# Side-chain replacements in a nanobody against a CesT family chaperone

The target is a CesT family type III secretion system chaperone from Arsenophonus, possibly a single domain of the full protein. Its site spans strands and loops, with nonpolar patches bordered by charged side chains.

Target sequence: MRDEFAAQLTLLYENIGLQLPINFNQIDFSIRVDGKFSVRLIEYPVGRLVLCTVLQTISQEKILELMKFNLINHQMHQPVLAISDDKQLVIWQGFTDMVFSEKNLIGRFDEFVQFSELMLEIIA

Starting nanobody (VHH) sequence: EVQLVESGGGLVQPGRSLTLSCAASGFTFRYAEMGWYRQAPGKQRELVAAIHDTDTDYADSVKGRFTISRDNAKNSIYLQMNSLRPEDTALYYCAAFDPFSVKRYWGQGTQVTVSS

Backbone model:
């Protein structure tokens, strides 16, 4: 299971032209997007990749507005919006329900980034 | 305040057994993934064992010798280490990933030294 996470991590870093950190056994990995936010690459549970962006704290009113994005939609693999215990907006996506290929993983990462950019614009 | 407090480390002879304990507080323990990591001198920290709910995973080097367990009533995890080898010598850390805060927490570590 850990081997699959390591393979996915390597694939993502190589595809976007970044060097995988020398300390490959580190648990906390992230990719900075345009200086705006970081996409965390979380192993949770062990062996499973989760993409996660943690943004700023937001008001209760804004939370209600944003929950509309979690409604039923035809888009496959849309990231989930959530609120952490620290009241920060969290955007996350797992990969437990697909056959991984280089194209699928990279595509999902790109879509996750685009969605995260949209959320950041909405809460600005 | 989150706290993870390891105990049970020590000096033991090869082939002997040792049990590590980790008491946790300050987060919702039941939903966290808990684990043991270790770091030997001059080496990187590595996963030893993890438990999420009832699902366990182990590093290949410890399979069949080490067993992780969880007691939600005591907010604790344990690591039973049997057939200890000199290469198991390391500082052992309790770790938690709390999905509700999206944070990973670390204990201070407990030293295990396996030497004749």
């Amino acid at each position: 299971m850990r081997d699959e996470f390591a393979a996915q991590l390597t694939l993502l870093y190589e595809n976007i032209g970044l060097q995988l950190p020398i300390n490959f056994n580190q648990i906390d990995f992230s990719i900075r997007v345009d200086g705006k936010f970081s996409v965390r690459l979380i192993e949770y549970p062990v062996g499973r990749l989760v993409l996660c962006t943690v943004l700023q704290t937001i008001s209760q009113e804004k939370i209600l507005e944003l929950m509309k994005f979690n409604l039923i939609n035809h888009q496959m693999h849309q990231p989930v919006l959530a609120i952490s215990d620290d009241k920060q907006l969290v955007i996350w996506q797992g990969f437990t329900d697909m056959v991984f290929s280089e194209k699928n993983l990279i595509g999902r990462f790109d879509e996750f980034v685009q969605f995260s950019e949209l959320m950041l614009e909405i809460i600005a | 305040e989150v706290q993870l407090v390891e105990s049970g480390g020590g000096l033991v002879q090869p082939g002997r057994s040792l049990t590590l304990s980790c008491a946790a507080s300050g987060f919702t323990f039941r939903y966290a993934e808990m684990g043991w990591y270790r770091q030997a001198p001059g080496k990187q920290r590595e996963l030893v064992a993890a438990i999420h709910d009832t699902d366990t995973d182990y590093a290949d080097s410890v399979k069949g010798r080490f067993t992780i367990s969880r007691d939600n009533a005591k907010n604790s995890i344990y690591l039973q280490m049997n057939s200890l080898r000199p290469e198991d010598t390391a500082l052992y850390y309790c770790a938690a990933f709390d999905p509700f805060s999206v944070k990973r927490y670390w204990g201070q570590g407990t030293q295990v030294t396996v030497s004749s």

Numbering is sequential along each chain and follows no antibody scheme. Initially, binder E33, H52, F97 and P99 surround target Y44, while binder L47, A50 and D57 meet target V46. In the binder's third complementarity-determining region (CDR3), K103 and R104 form salt bridges with target D86 and D28, respectively.

All structures, gains, losses and neutral effects described here are computed rather than measured. Each mutant is made from, and compared with, the current lead, initially the starting design.

## 1. D57Q and V102E

For this mutant, the interface is predicted to bind far worse. Binder D57 had rested against target V46, and binder V102 against target V54 and V90. The mutant cannot be placed reliably, but a carboxylate plausibly suits those valines poorly.

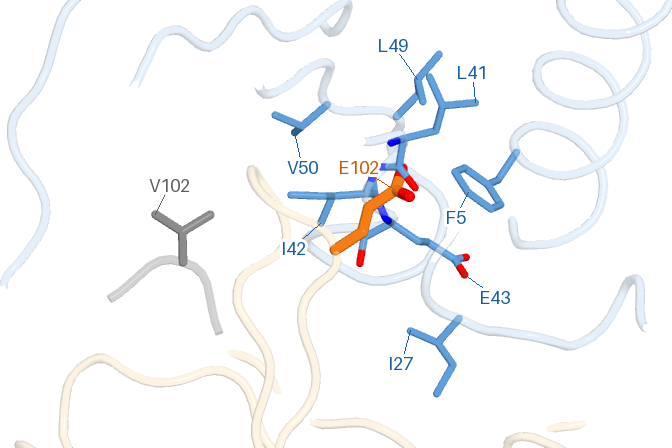
V102E laid onto the earlier pose near target L41, I42 and E43, with the old side chain gray, the new one orange and target residues blue. The close-ups each come from a single predicted structure, whose polar contacts are dashed; the text follows the consensus of the predictions, so the two can differ.

## 2. A50W and P99N

With these replacements, binding is expected to decrease. Binder A50 had contacted target V46, and binder P99 target Y44. The new arrangement is uncertain; tryptophan may crowd the former contact, while polar asparagine may weaken the latter.

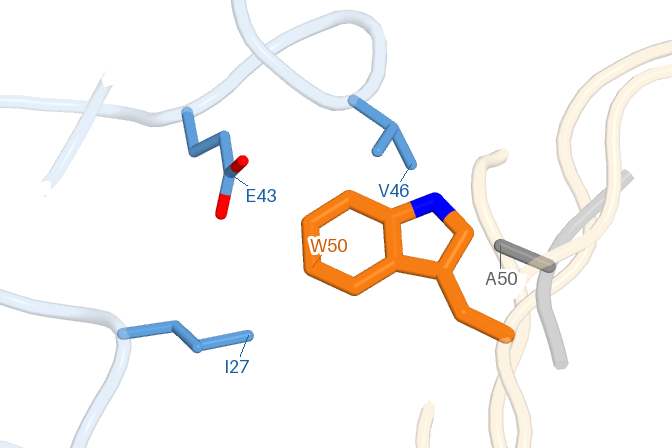
A50W with target I27, E43 and V46.

## 3. F97Y and F100A

These CDR3 replacements bring predicted binding down. Binder F97 had lain against target I42 and Y44, while binder F100 shared a backbone hydrogen bond with target D85. An added hydroxyl may disturb the nonpolar contact, though no dependable structure supports this.

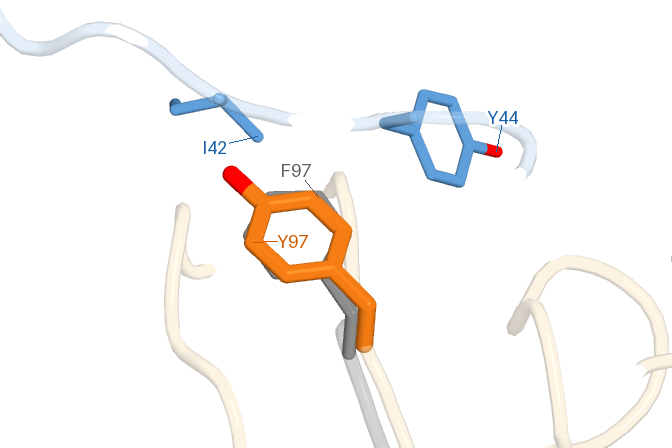
F97Y with target I42 and Y44.

## 4. D57E and F97L

This pair is predicted to leave the binder far less able to bind. It lengthens the acid beside target V46 and removes the ring beside target I42 and Y44. Lost aromatic packing may contribute, but the new contacts are unresolved.

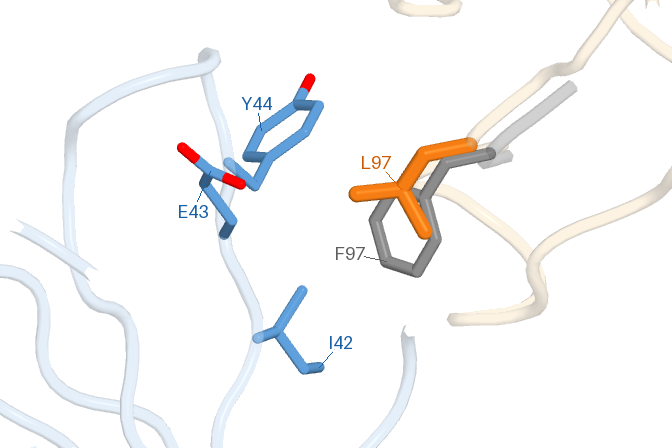
F97L with target I42, E43 and Y44.

## 5. E33W and S101H

With these replacements, the modelled grip is far worse. Binder E33, in CDR1, had hydrogen-bonded to the backbone of target V46, whereas binder S101 only grazed target S84 and D85. Tryptophan cannot accept that bond, a possible explanation in the absence of a trustworthy structure.

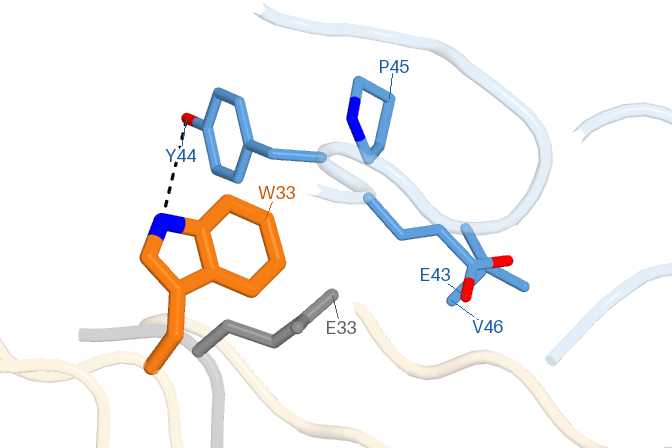
E33W with target Y44, P45 and V46.

## 6. A59S and S101D

For this mutant, predicted binding is about the same. Both positions remain marginal, binder 59 beside target R2 and binder 101 beside target S84 and D85, which may explain their tolerance. The starting design remains the current lead.

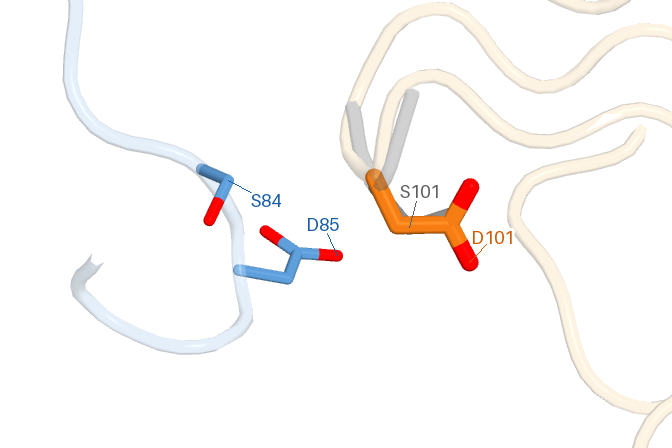
S101D with target S84 and D85.

## 7. P99V and V102T

Once these replacements are made, binding is expected to increase. Binder V99 keeps proline's contact with target Y44. Binder T102 retains the backbone hydrogen bond to target R40 and adds one through its hydroxyl, staying against target V90 but leaving V54. Either replacement could be responsible, and both are carried forward.

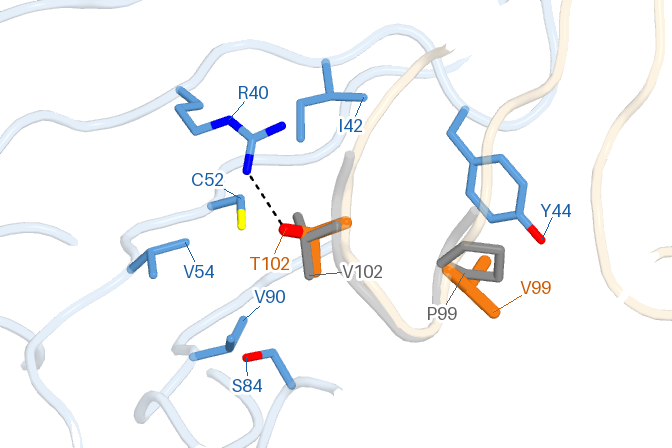
V102T and P99V with target R40, Y44, V54 and V90.

## 8. D57W and T102V

This combination brings computed binding up. In the current lead, binder D57 forms a salt bridge with target R2; tryptophan instead spreads against target R2 and V46. Binder V102 keeps only its backbone bond to target R40. Broader CDR2 packing may outweigh the lost polar contacts, although its effect is not isolated. Both replacements enter the current lead.

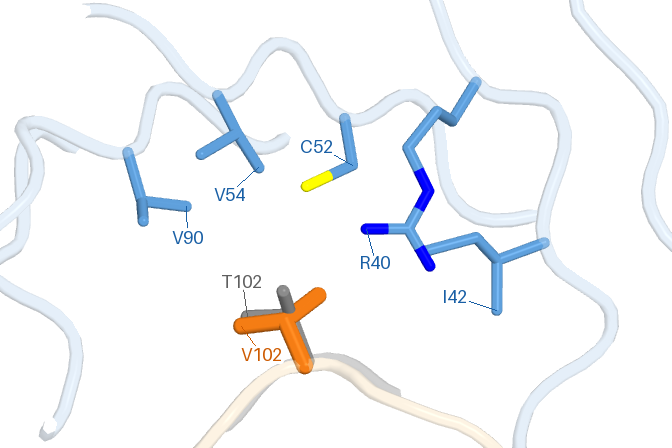
T102V with target R40, V54 and V90.

## 9. H52L and F100R

This pair is predicted to leave the binder better able to bind. Binder L52, in CDR2, gives up histidine's hydrogen bond to target Y44 but stays against target Y44 and P45. Binder R100 keeps the backbone bond to target D85 and adds packing and a salt bridge there, while binder D98 no longer lies near that like charge. Better charge matching plausibly contributes, and both replacements are kept.

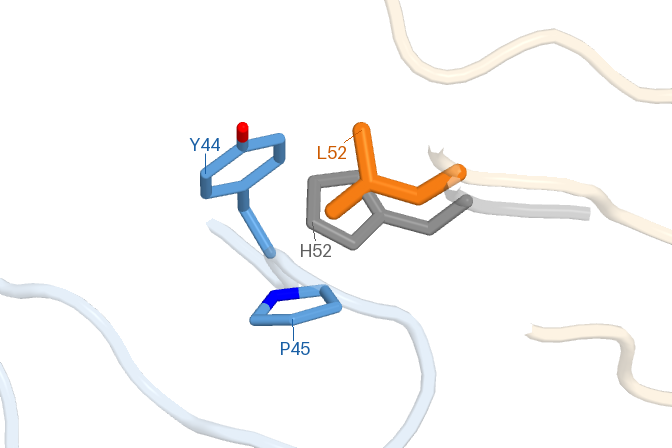
H52L with target Y44 and P45.

## 10. W57S and R100F

With these replacements, the modelled grip weakens. Binder S57 loses target R2 and scarcely reaches target V46, while binder F100 retains only the backbone bond to target D85. Both reduced packing and the missing salt bridge may matter.

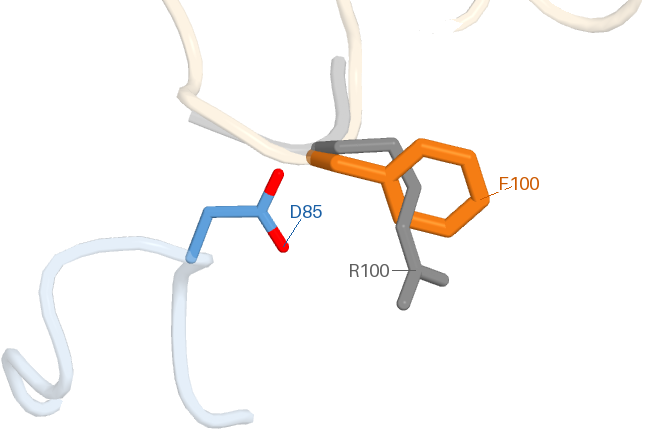
R100F with target D85.

## 11. W57M and R104F

For this mutant, the interface is predicted to bind worse. Binder M57 keeps target V46 but exchanges target R2 for M1. Binder F104 lies against target I27, D28 and I42 without arginine's salt bridge to D28, suggesting that added packing does not repay the combined losses.

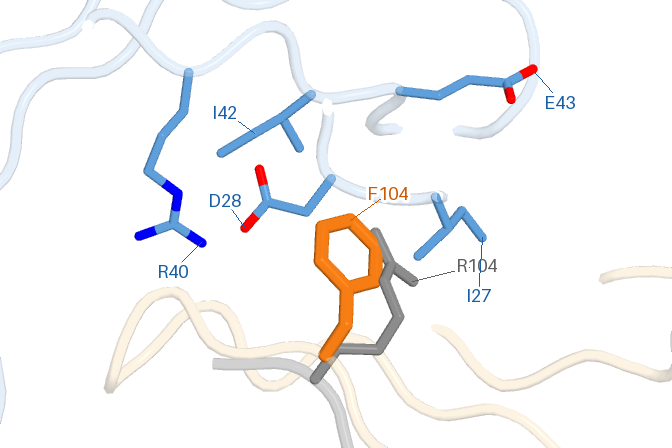
R104F with target I27, D28 and I42.

## 12. Y31F and V102D

Here binding is expected to decrease sharply. Binder Y31 had only brushed target Y44, whereas binder V102 sits against target V54 and V90 in the current lead. Although the mutant's placement is uncertain, the result echoes V102E and suggests that this patch disfavors acids.

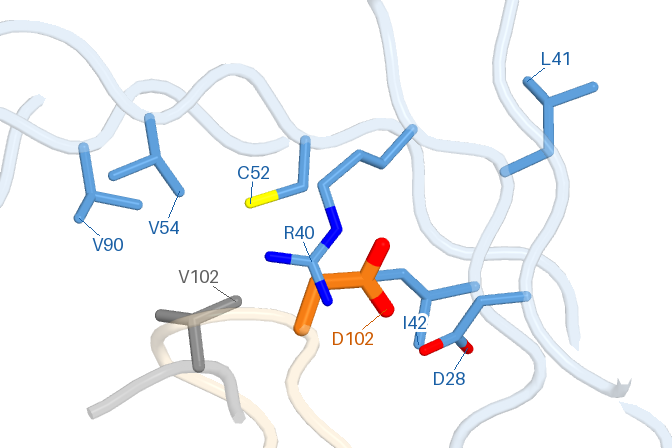
V102D laid onto the earlier pose near target R40, V54 and V90.

## 13. E33P and R100T

These replacements send predicted binding far down. Proline cannot reproduce the side-chain hydrogen bond from binder E33 to the backbone of target V46, and threonine cannot form a salt bridge with target D85. These explanations are inferred, since no reliable complex emerges.

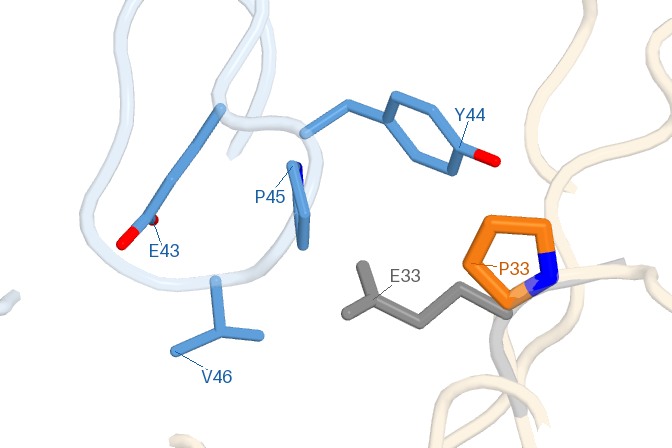
E33P laid onto the earlier pose near target Y44, P45 and V46.

## 14. L52V and R100F

This pair is predicted to leave the binder less able to bind. The shorter binder V52 reaches target Y44 but loses P45. Binder F100 forfeits the salt bridge to target D85, and binder D98 again approaches that acid, so both packing and electrostatics may suffer.

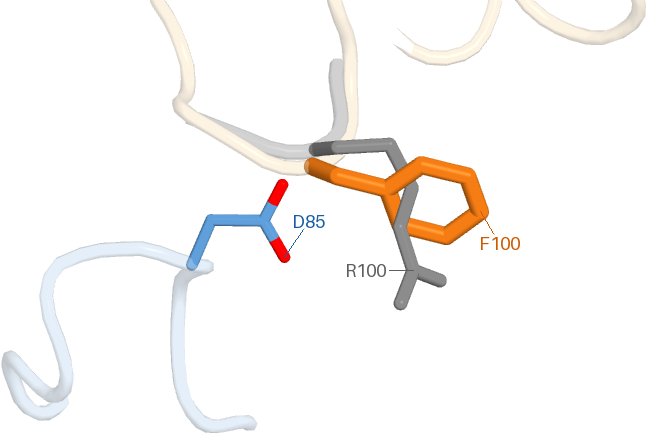
R100F with target D85.

## 15. L52H and W57D

With these reversions, the modelled grip is far worse. Binder H52 regains its hydrogen bond to target Y44, and binder D57 its salt bridge with target R2. However, target V46 loses contact with binder positions 47 and 57, suggesting that nonpolar coverage is worth more here than those polar bonds.

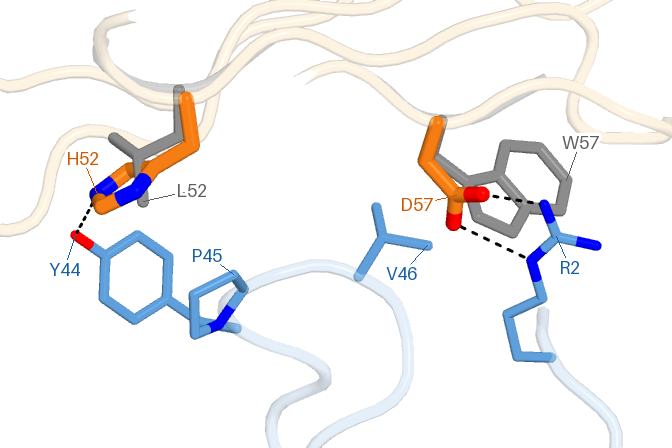
L52H and W57D with target R2, Y44, P45 and V46.

## 16. L52A and R100L

For this mutant, the interface is predicted to bind far worse. Binder A52 loses target Y44 and hardly reaches P45. Binder L100 preserves packing and the backbone bond with target D85 but lacks the salt bridge. Lost bulk and lost charge are both plausible causes.

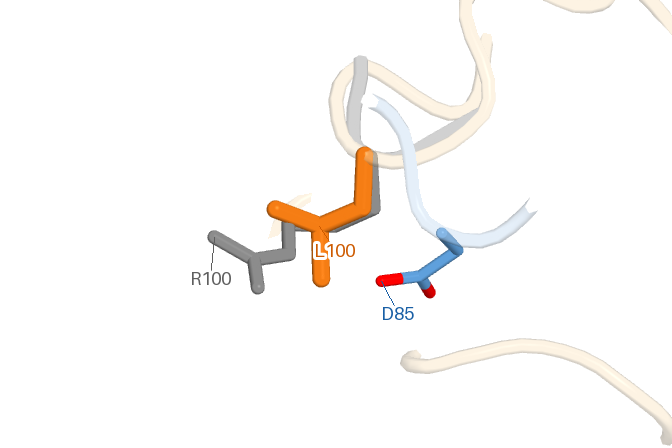
R100L with target D85.

## 17. S101K and R104G

Once these replacements are made, binding is expected to fall steeply. Binder K101 turns a marginal contact into packing against target D85 and D86, with a salt bridge to D86. Binder G104 loses the bridge to target D28 and most contact with I27. That loss, perhaps with greater loop flexibility, appears to outweigh any gain.

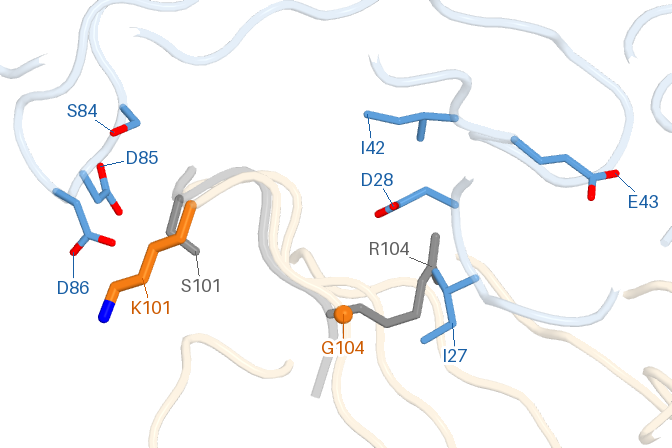
S101K and R104G with target I27, D28, D85 and D86.

## The resulting interface

The best design overall is mutant 9, which carries H52L, D57W, P99V and F100R and is predicted to bind far better than the start.

Final sequence: EVQLVESGGGLVQPGRSLTLSCAASGFTFRYAEMGWYRQAPGKQRELVAAILDTDTWYADSVKGRFTISRDNAKNSIYLQMNSLRPEDTALYYCAAFDVRSVKRYWGQGTQVTVSS

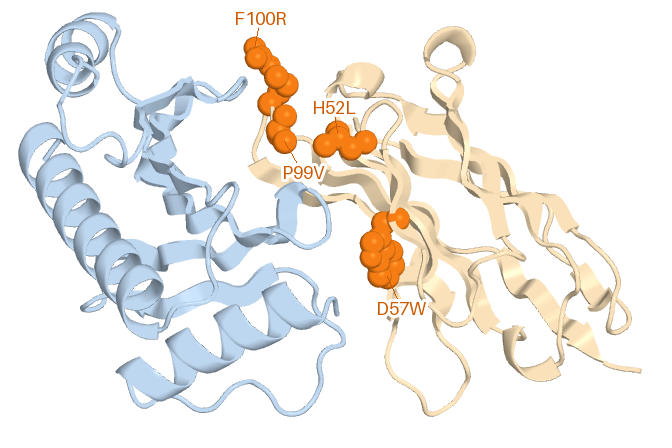
The final complex, with the target pale blue, the binder pale orange and side chains that differ from the start as orange spheres.

Because replacements come in pairs, preferences at individual positions remain inferences. Around target I42, Y44, P45 and V46, the predictions favor substantial nonpolar side chains: binder L52, W57, F97 and V99, alongside the hydrogen bond from binder E33. Binder V102 suits target V54 and V90, although threonine also appears in an improved mutant. The binder's unvaried framework adds Y37 and W106 against target I27, Q44 against target N23 and F24, and L47 against target R2 and V46.

Opposite the target's acids, the predictions favor positive charge, with binder R100, K103 and R104 facing target D85, D86 and D28, respectively. They argue against combinations that put an acid at binder position 102, shrink 52 or 57, put tryptophan at 50, replace E33 or F97, or remove the arginine at 100 or 104.